Designing an antibody Fv against a Cellulosilyticum DUF6514 family protein

The chemical problem at this site was a mixed surface. Largely helical, with strands and loops alongside, it placed glutamates and an aspartate among leucines, valines and phenylalanines. A binder had to cover the greasy parts without burying carboxylates that had no partner.

Target sequence: MTIEKVLVGKNDLPLGTVNYYMIKKLGYYGEDFYGVEVAESSSDQMTSHIEYFSENAAEANELVTALYKNSVSGVHLQEVIDELIH

Starting Fv: VH: QVQLVQSGAEVKKPGSSVKVSCKASGGNILYRTLSWVRQAPGQGLEWMGWITPLLGKTNYAQKFQGRVIITADESSNTAYMELNSLKSEDTAVYYCAKRNYRFPYSRSSSSGEYKYIWGQGTMVTVSS VL: DIVLTQTPLSLPVSLGDQASISCRSSQSLLDSNGNNQLHWYLQKPGQSPKLLIYKASNRDSGVPDRFSGSGSGTDFTLKISRVEAEDLGVYFCSQDLRSYILTFGAGTKLELK

All structures and binding effects here were predicted by computer, and none was measured in a laboratory. Numbering is sequential along each chain. Antibody residues are labelled heavy-chain or light-chain, and all others belong to the target. Each step was made on the incumbent, the best design so far, and compared with it.

1. Heavy-chain Gly56Asp + Asn100His + Tyr105Gly left predicted binding about the same, so the starting design stayed. The first two positions had no steady target contact before or after. In CDR-H3, heavy-chain Tyr105 had lain against Gln78, Glu79 and Asp82, hydrogen bonding to Asp82, whereas glycine only grazed the surface. Salt bridges to Glu51 and Glu83 also went, while new packing appeared on Asp82 and Glu83. The tyrosine therefore seemed dispensable, though the other changes may have masked a cost.

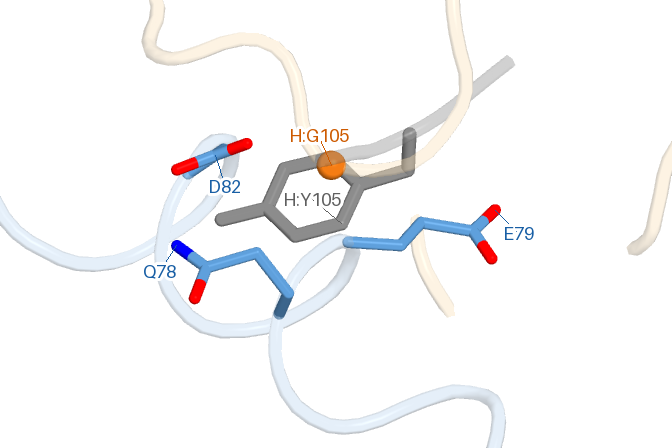
Heavy-chain Tyr105Gly near Gln78, Glu79 and Asp82, with the old side chain gray, the new residue orange and the target's residues blue. Only one of the repeated predictions is pictured each time, with dashes for its possible hydrogen bonds; the discussion ignores those that don't recur across predictions.

2. With heavy-chain Arg32Leu, predicted binding was weaker, and the change was dropped. This CDR-H1 arginine had formed a salt bridge with Glu79 and rested against Glu83; leucine hardly reached Glu83. Heavy-chain Thr33 and Arg99 lost polar contacts with Glu83 too, although heavy-chain Lys98 gained one. In this pose, removing a positive charge beside the glutamates apparently cost more than it returned.

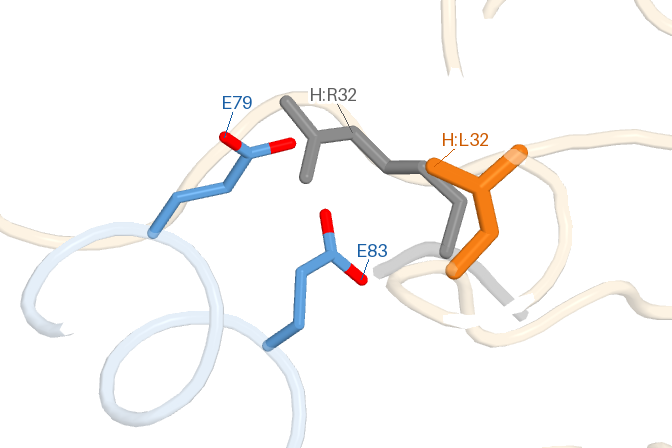
Heavy-chain Arg32Leu beside Glu79 and Glu83.

3. Heavy-chain Thr52Val was far inferior by the score and was discarded. The threonine, in CDR-H2, had packed against Leu84, but the variant could not be placed on the target with confidence. Valine has nearly the same shape and should suit a leucine neighbor, so the contacts did not explain this. The hydroxyl may have supported this particular binding arrangement.

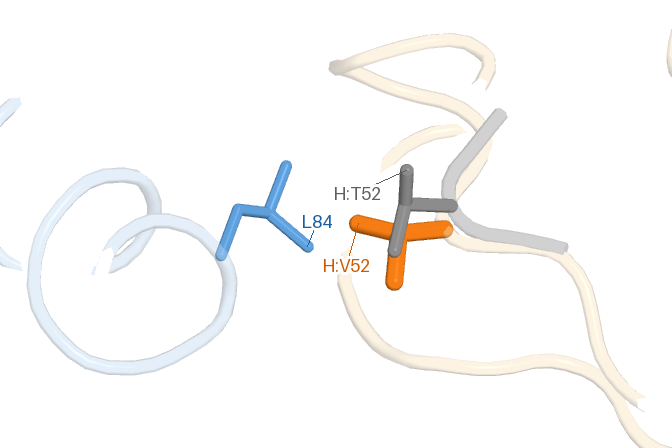
Heavy-chain Thr52Val near Leu84, with the variant laid onto the earlier pose.

4. Predicted binding was much weaker after heavy-chain Leu30His + Tyr31Leu + Leu54Phe, and the incumbent stood. Heavy-chain Leu30 had touched Asn70, heavy-chain Tyr31 had covered Val72, His76 and Val80, and heavy-chain Leu54 had sat among Ala66, Asn70, Val80 and Leu84. No reliable pose emerged. Reshaping these neighbors together probably spoiled the fit to a largely nonpolar patch, but blame could not be divided.

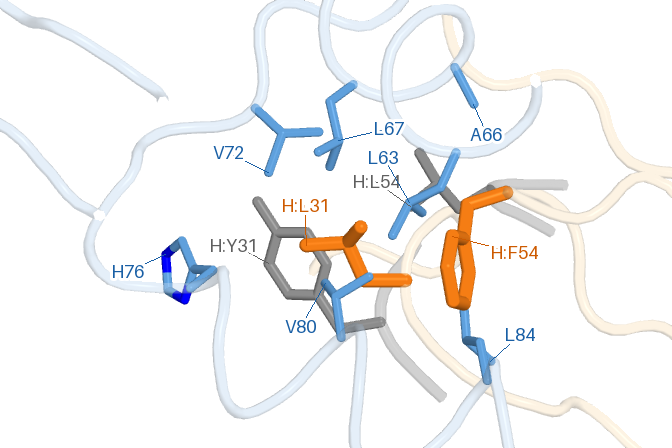
Heavy-chain Leu54Phe and Tyr31Leu laid onto the earlier pose, near Ala66, Val72, His76, Val80 and Leu84.

5. Light-chain Tyr100Lys gave stronger predicted binding and became the incumbent. Like the tyrosine, this CDR-L3 lysine packed against Glu83 and hydrogen bonded to its backbone, while heavy-chain Arg32 lost its packing there. With no contact gained, a plausible explanation was the extra positive charge near an acidic surface, though no new salt bridge appeared.

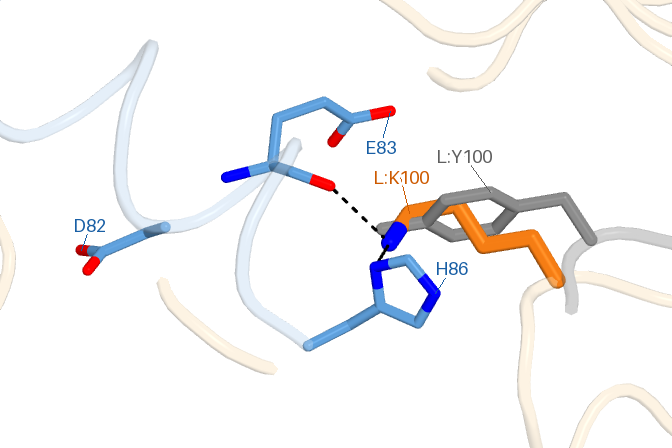
Light-chain Tyr100Lys near Asp82, Glu83 and His86.

6. Heavy-chain Arg32Leu + Tyr105Gly + light-chain Arg98Ile was superior by the score, and all three changes were carried forward. The pose shifted. Heavy-chain Leu32 gave up the Glu79 salt bridge and packed on Glu83, which also gained a salt bridge from heavy-chain Lys98 but lost its hydrogen bonds to heavy-chain Thr33. Heavy-chain Tyr31 extended its cover to Glu79 and Glu83.

In place of the tyrosine's contacts around Asp82, heavy-chain Gly105 used its backbone to hydrogen bond with Glu59 and the backbone of Glu55. Lacking a side chain presumably let it approach that closely. Light-chain position 98 had no steady contact in either form. Neither heavy-chain change had helped in its earlier setting, so the benefit seemed to depend on the combination.

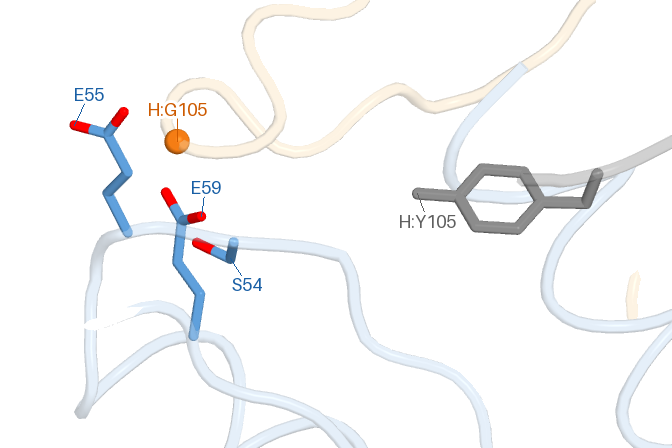
Heavy-chain Tyr105Gly near Ser54, Glu55 and Glu59, with the old binder laid onto the new pose.

7. Heavy-chain Gly27Ala + Tyr31Ala + Ser110His made predicted binding far weaker and was rejected. No dependable pose remained. Heavy-chain Gly27 and Ser110 had only brushed Glu79 and His86, respectively, while heavy-chain Tyr31 had spanned Val72, His76, Glu79, Val80 and Glu83. A methyl group cannot cover that much surface, making the lost ring the likeliest cause, although this step did not isolate it.

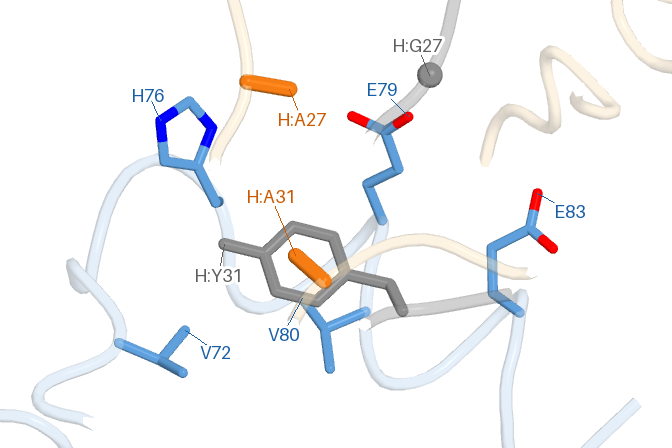
Heavy-chain Tyr31Ala and Gly27Ala near Val72, His76, Glu79, Val80 and Glu83.

8. Heavy-chain Leu32Arg + Gly105Tyr + light-chain Lys100Tyr proved far inferior by the score, leaving the incumbent in place. These reversions moved the pose again and restored the old contacts: arginine to Glu79, the heavy-chain tyrosine to Asp82, and the light-chain tyrosine to Glu83, where the lysine had no longer held steady contact. The backbone bonds to Glu55 and Glu59 vanished, as did the salt bridge from heavy-chain Lys98. Only light-chain Ile98 now differed from the start, so it could not sustain the gain alone.

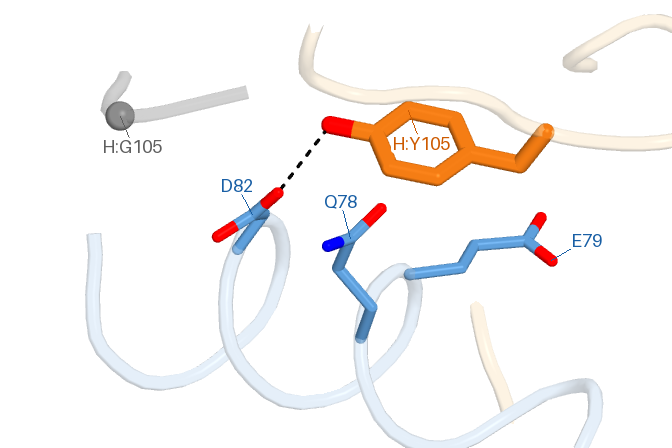
Heavy-chain Gly105Tyr near Gln78, Glu79 and Asp82, with the old binder laid onto the new pose.

9. Predicted binding grew stronger with heavy-chain Thr52Val + Arg99Ser + Ser111Gly, which became the incumbent. The changed residues did little directly: valine skimmed Leu84 as threonine had, the new serine just reached Glu83 where arginine had lacked steady contact, and heavy-chain position 111 stayed uninvolved. However, heavy-chain Arg107 gained packing on Phe33, suggesting that CDR-H3 had settled differently. No single change could be credited. The valine that had been so costly in step 3 was tolerated here, perhaps because the shifted pose relied less on that position.

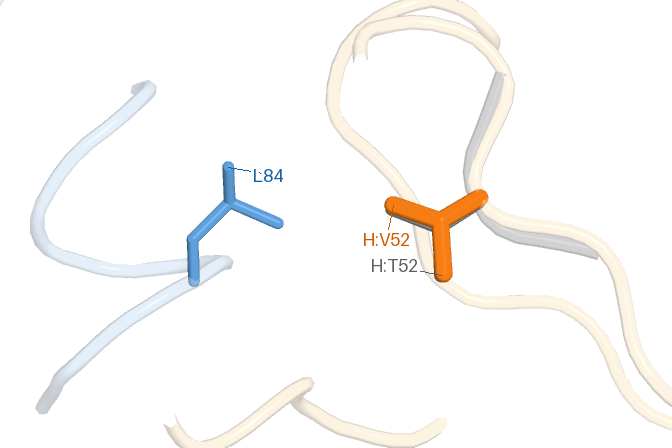
Heavy-chain Thr52Val beside Leu84.

10. Heavy-chain Leu34Ile + Asn100His + Ser106Ala made no real difference to predicted binding and was not kept. Heavy-chain position 34 had no steady contact either way. Histidine preserved the asparagine's packing on His86 and hydrogen bonded to the backbone of Glu83 instead of Asp82. Alanine lay against Ile85 as serine had, implying that the hydroxyl mattered little. Heavy-chain Leu55 picked up Leu63 without evident benefit.

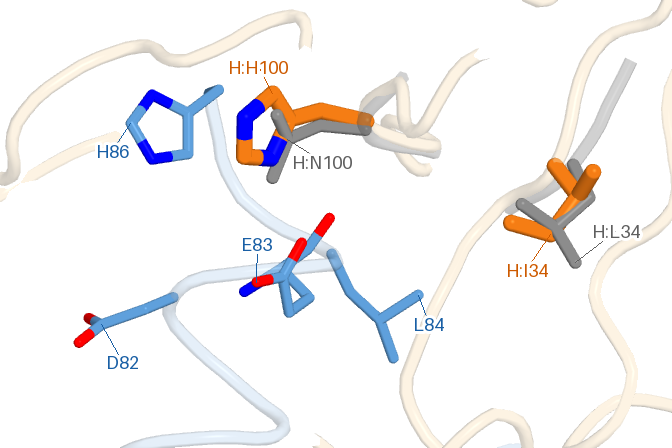
Heavy-chain Asn100His and Leu34Ile, shown with Asp82, Glu83, Leu84 and His86.

11. Heavy-chain Thr33Val + Asn100His + Ser106Ala was about level by the score, so the incumbent remained. Valine, like threonine, scarcely met Leu84. Histidine still packed on His86 but made no hydrogen bond, and alanine only brushed Phe53, Ser54, Glu59 and Ile85. Heavy-chain Leu54 and Leu55 gained packing on Leu84 and Leu63, respectively, which may have offset those losses.

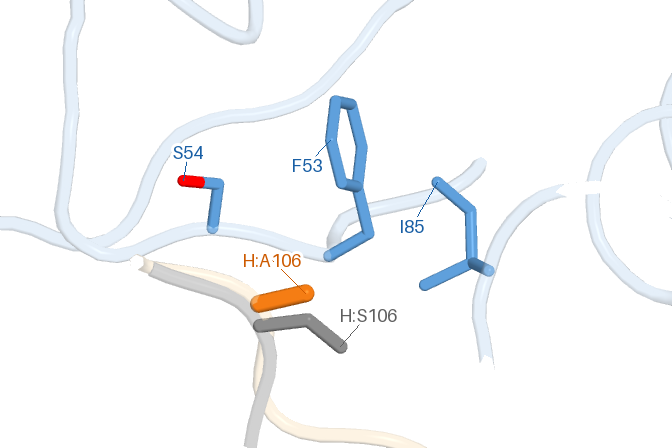
Heavy-chain Ser106Ala near Phe53, Ser54 and Ile85.

12. After heavy-chain Leu30Ser + Ser99Asn + Tyr101Leu, predicted binding was far weaker, and the set was dropped. The complex could not be modelled with confidence. Heavy-chain Leu30 had packed on Asn70, heavy-chain Ser99 had grazed Glu83, and heavy-chain Tyr101 had rested on Leu84 while pairing its backbone with that of Glu83. Leucine can make the same backbone bond, so lost packing from the ring or from heavy-chain Leu30 seemed the likelier problem.

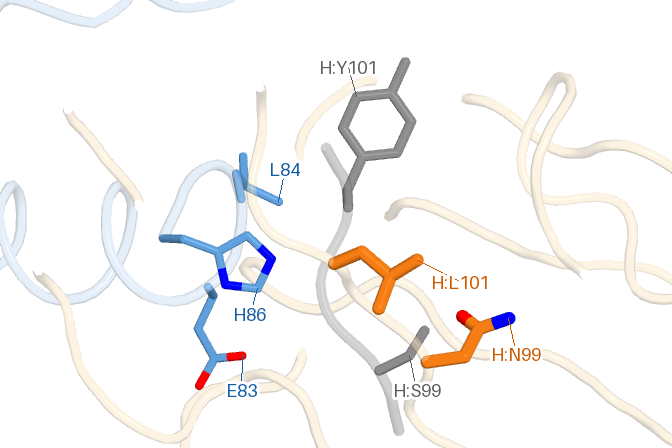
Heavy-chain Tyr101Leu and Ser99Asn laid onto the earlier pose, near Glu83, Leu84 and His86.

13. Heavy-chain Lys57Asn was much inferior by the score and was not retained. This CDR-H2 lysine had formed a salt bridge with Glu62, and the variant had no trustworthy pose. Asparagine is shorter and neutral, so this lone change suggested that reaching Glu62 with a positive charge helped anchor the binder.

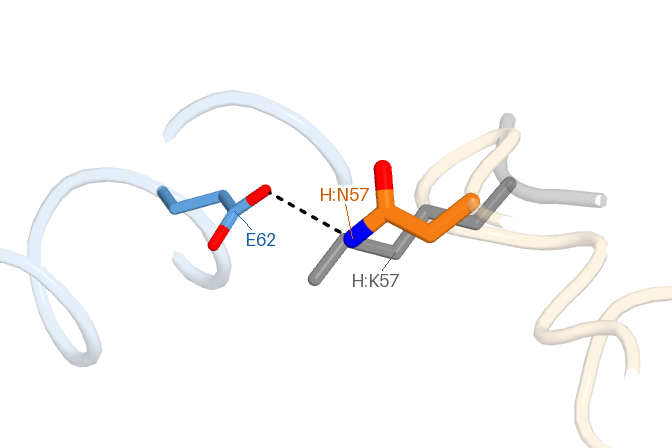
Heavy-chain Lys57Asn beside Glu62.

14. Heavy-chain Phe103Gln + Pro104Phe + Ser106Ile led to much weaker predicted binding, and the incumbent held. Heavy-chain Phe103 had packed against Phe53, Glu59 and Ile85; glutamine merely grazed Glu59. The new phenylalanine next door covered that patch plus Leu63 and Leu84, far more than proline had reached, while isoleucine lost the serine's contact with Ile85. Meanwhile, heavy-chain Gly105 lost its bond to Glu55, and heavy-chain Arg107 let go of Glu31 and Phe33. The relocated ring apparently could not compensate for disturbing the rest of the loop.

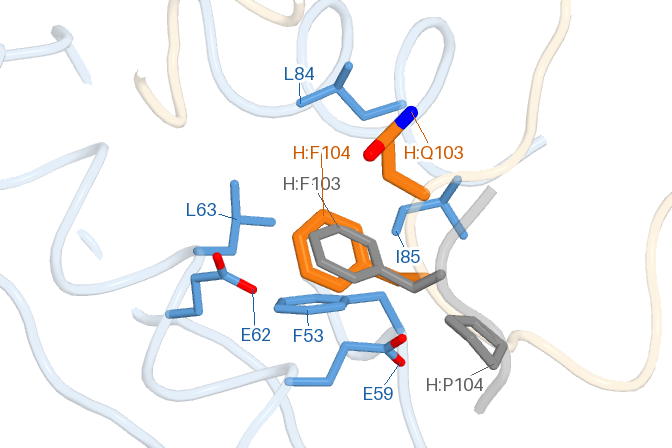
Heavy-chain Phe103Gln and Pro104Phe near Phe53, Glu59, Leu63, Leu84 and Ile85.

15. Heavy-chain Tyr31Arg + Tyr101Asn + Phe103Arg came out far inferior by the score and was set aside. No credible pose was found. The original rings had covered the Val72 and Val80 patch, Leu84, and the Phe53 and Ile85 patch, respectively. Although the target was acidic, added positive charge seemed a poor exchange for this nonpolar packing; the individual costs were not separable.

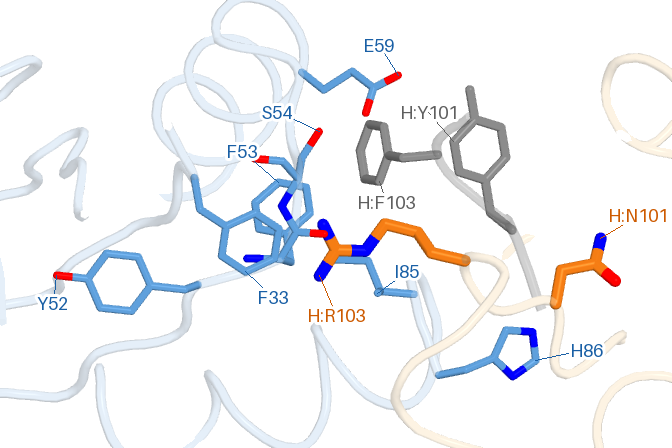
Heavy-chain Phe103Arg and Tyr101Asn laid onto the earlier pose, near Phe53, Glu59, Ile85 and His86.

16. With heavy-chain Asn100Pro, predicted binding became far weaker, and the asparagine was kept. It had hydrogen bonded to the Asp82 backbone and packed on His86, whereas the proline variant gave no convincing pose. Histidine had been tolerated in step 11 without a hydrogen bond, so losing that bond was probably not the whole cause. More likely, proline's constrained backbone and missing amide hydrogen distorted CDR-H3.

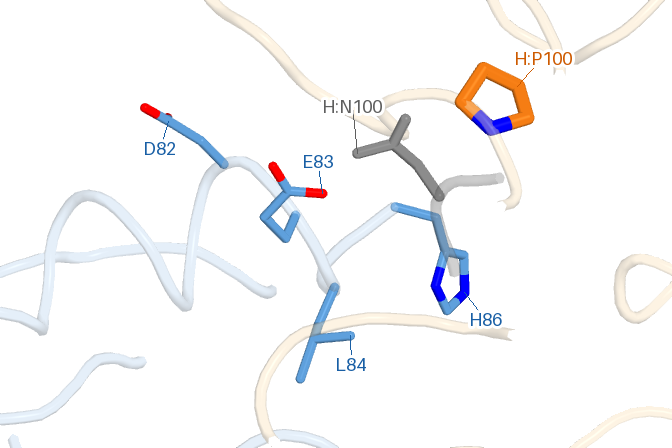
Heavy-chain Asn100Pro near Asp82, Glu83, Leu84 and His86.

17. Heavy-chain Lys57Arg + Tyr101His + Gly105Arg was greatly inferior by the score and was rejected. The pose moved, though heavy-chain Arg57 preserved the Glu62 salt bridge. Histidine lost the tyrosine's backbone bond to Glu83 and its packing on Leu84. Heavy-chain Arg105 found no steady partner, giving up the glycine's bonds to Glu55 and Glu59, and heavy-chain Phe103 left Phe53. The CDR-H3 changes were thus the likelier culprits, with arginine perhaps too bulky for the glycine's close approach.

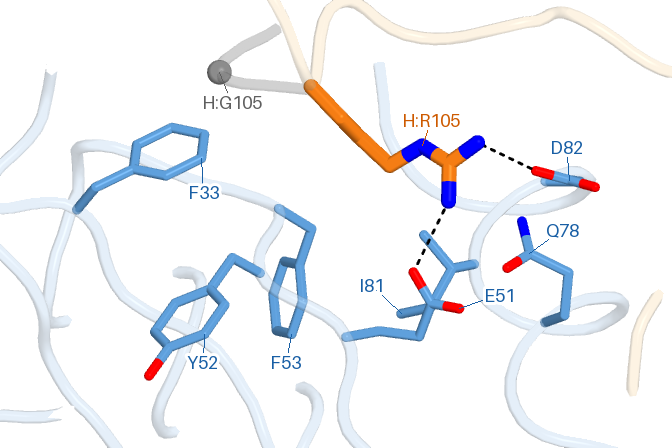
Heavy-chain Gly105Arg near Glu51, Phe53, Gln78 and Asp82, with the old binder laid onto the new pose.

18. Heavy-chain Tyr31Thr left predicted binding much weaker and was discarded. The tyrosine had stretched across Val72, His76, Glu79 and Val80, and with threonine the binder could not be reliably placed. Keeping a hydroxyl was not enough, which pointed to the broad aromatic ring as the useful part. This single change agreed with steps 4, 7 and 15, where other replacements had come in combinations.

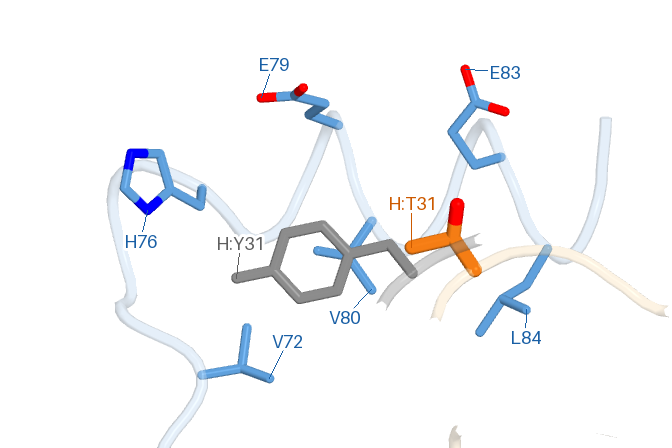
Heavy-chain Tyr31Thr near Val72, His76, Glu79 and Val80.

The best design overall came from step 9. It carried heavy-chain Arg32Leu + Thr52Val + Arg99Ser + Tyr105Gly + Ser111Gly and light-chain Arg98Ile + Tyr100Lys. Its predicted binding was far stronger than that of the start, and its interface was modelled with confidence.

Final sequence: VH: QVQLVQSGAEVKKPGSSVKVSCKASGGNILYLTLSWVRQAPGQGLEWMGWIVPLLGKTNYAQKFQGRVIITADESSNTAYMELNSLKSEDTAVYYCAKSNYRFPGSRSSSGGEYKYIWGQGTMVTVSS VL: DIVLTQTPLSLPVSLGDQASISCRSSQSLLDSNGNNQLHWYLQKPGQSPKLLIYKASNRDSGVPDRFSGSGSGTDFTLKISRVEAEDLGVYFCSQDLISKILTFGAGTKLELK

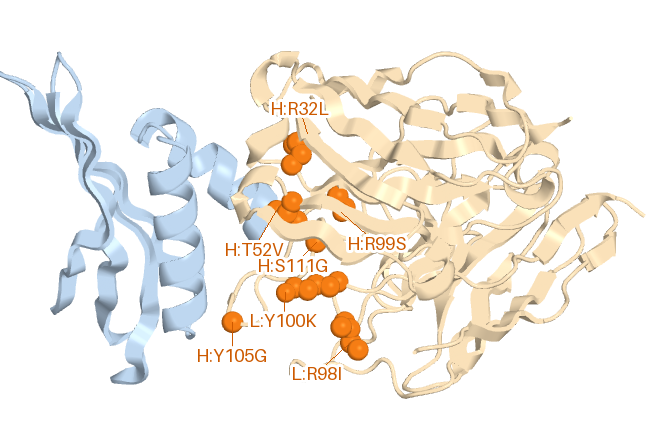
The whole final complex, with the target pale blue, the binder pale orange and side chains that differ from the start as orange spheres.

For this target, the predictions favored nonpolar cover combined with well-placed positive charges. Single changes gave the clearest support for an aromatic ring at heavy-chain 31, over Val72, His76 and Val80, and a long positive side chain at heavy-chain 57, facing Glu62. Combined changes suggested keeping heavy-chain Tyr101 on Leu84 and heavy-chain Phe103 on Phe53 and Ile85. Heavy-chain Leu30 and Leu54 supplied aliphatic packing around Asn70, and heavy-chain Leu32 rested on Glu83. Heavy-chain Lys98 paired with Glu83 and heavy-chain Arg107 with Glu31 and Glu55, though neither was varied.

In CDR-H3, the predictions favored glycine at heavy-chain 105, with its backbone against Glu55 and Glu59, a small residue at heavy-chain 106, and asparagine or histidine at heavy-chain 100 beside His86. They argued against proline at that last position, bulk at the glycine in this pose, neutralizing the partner of Glu62, and trading the contact rings for smaller or charged side chains.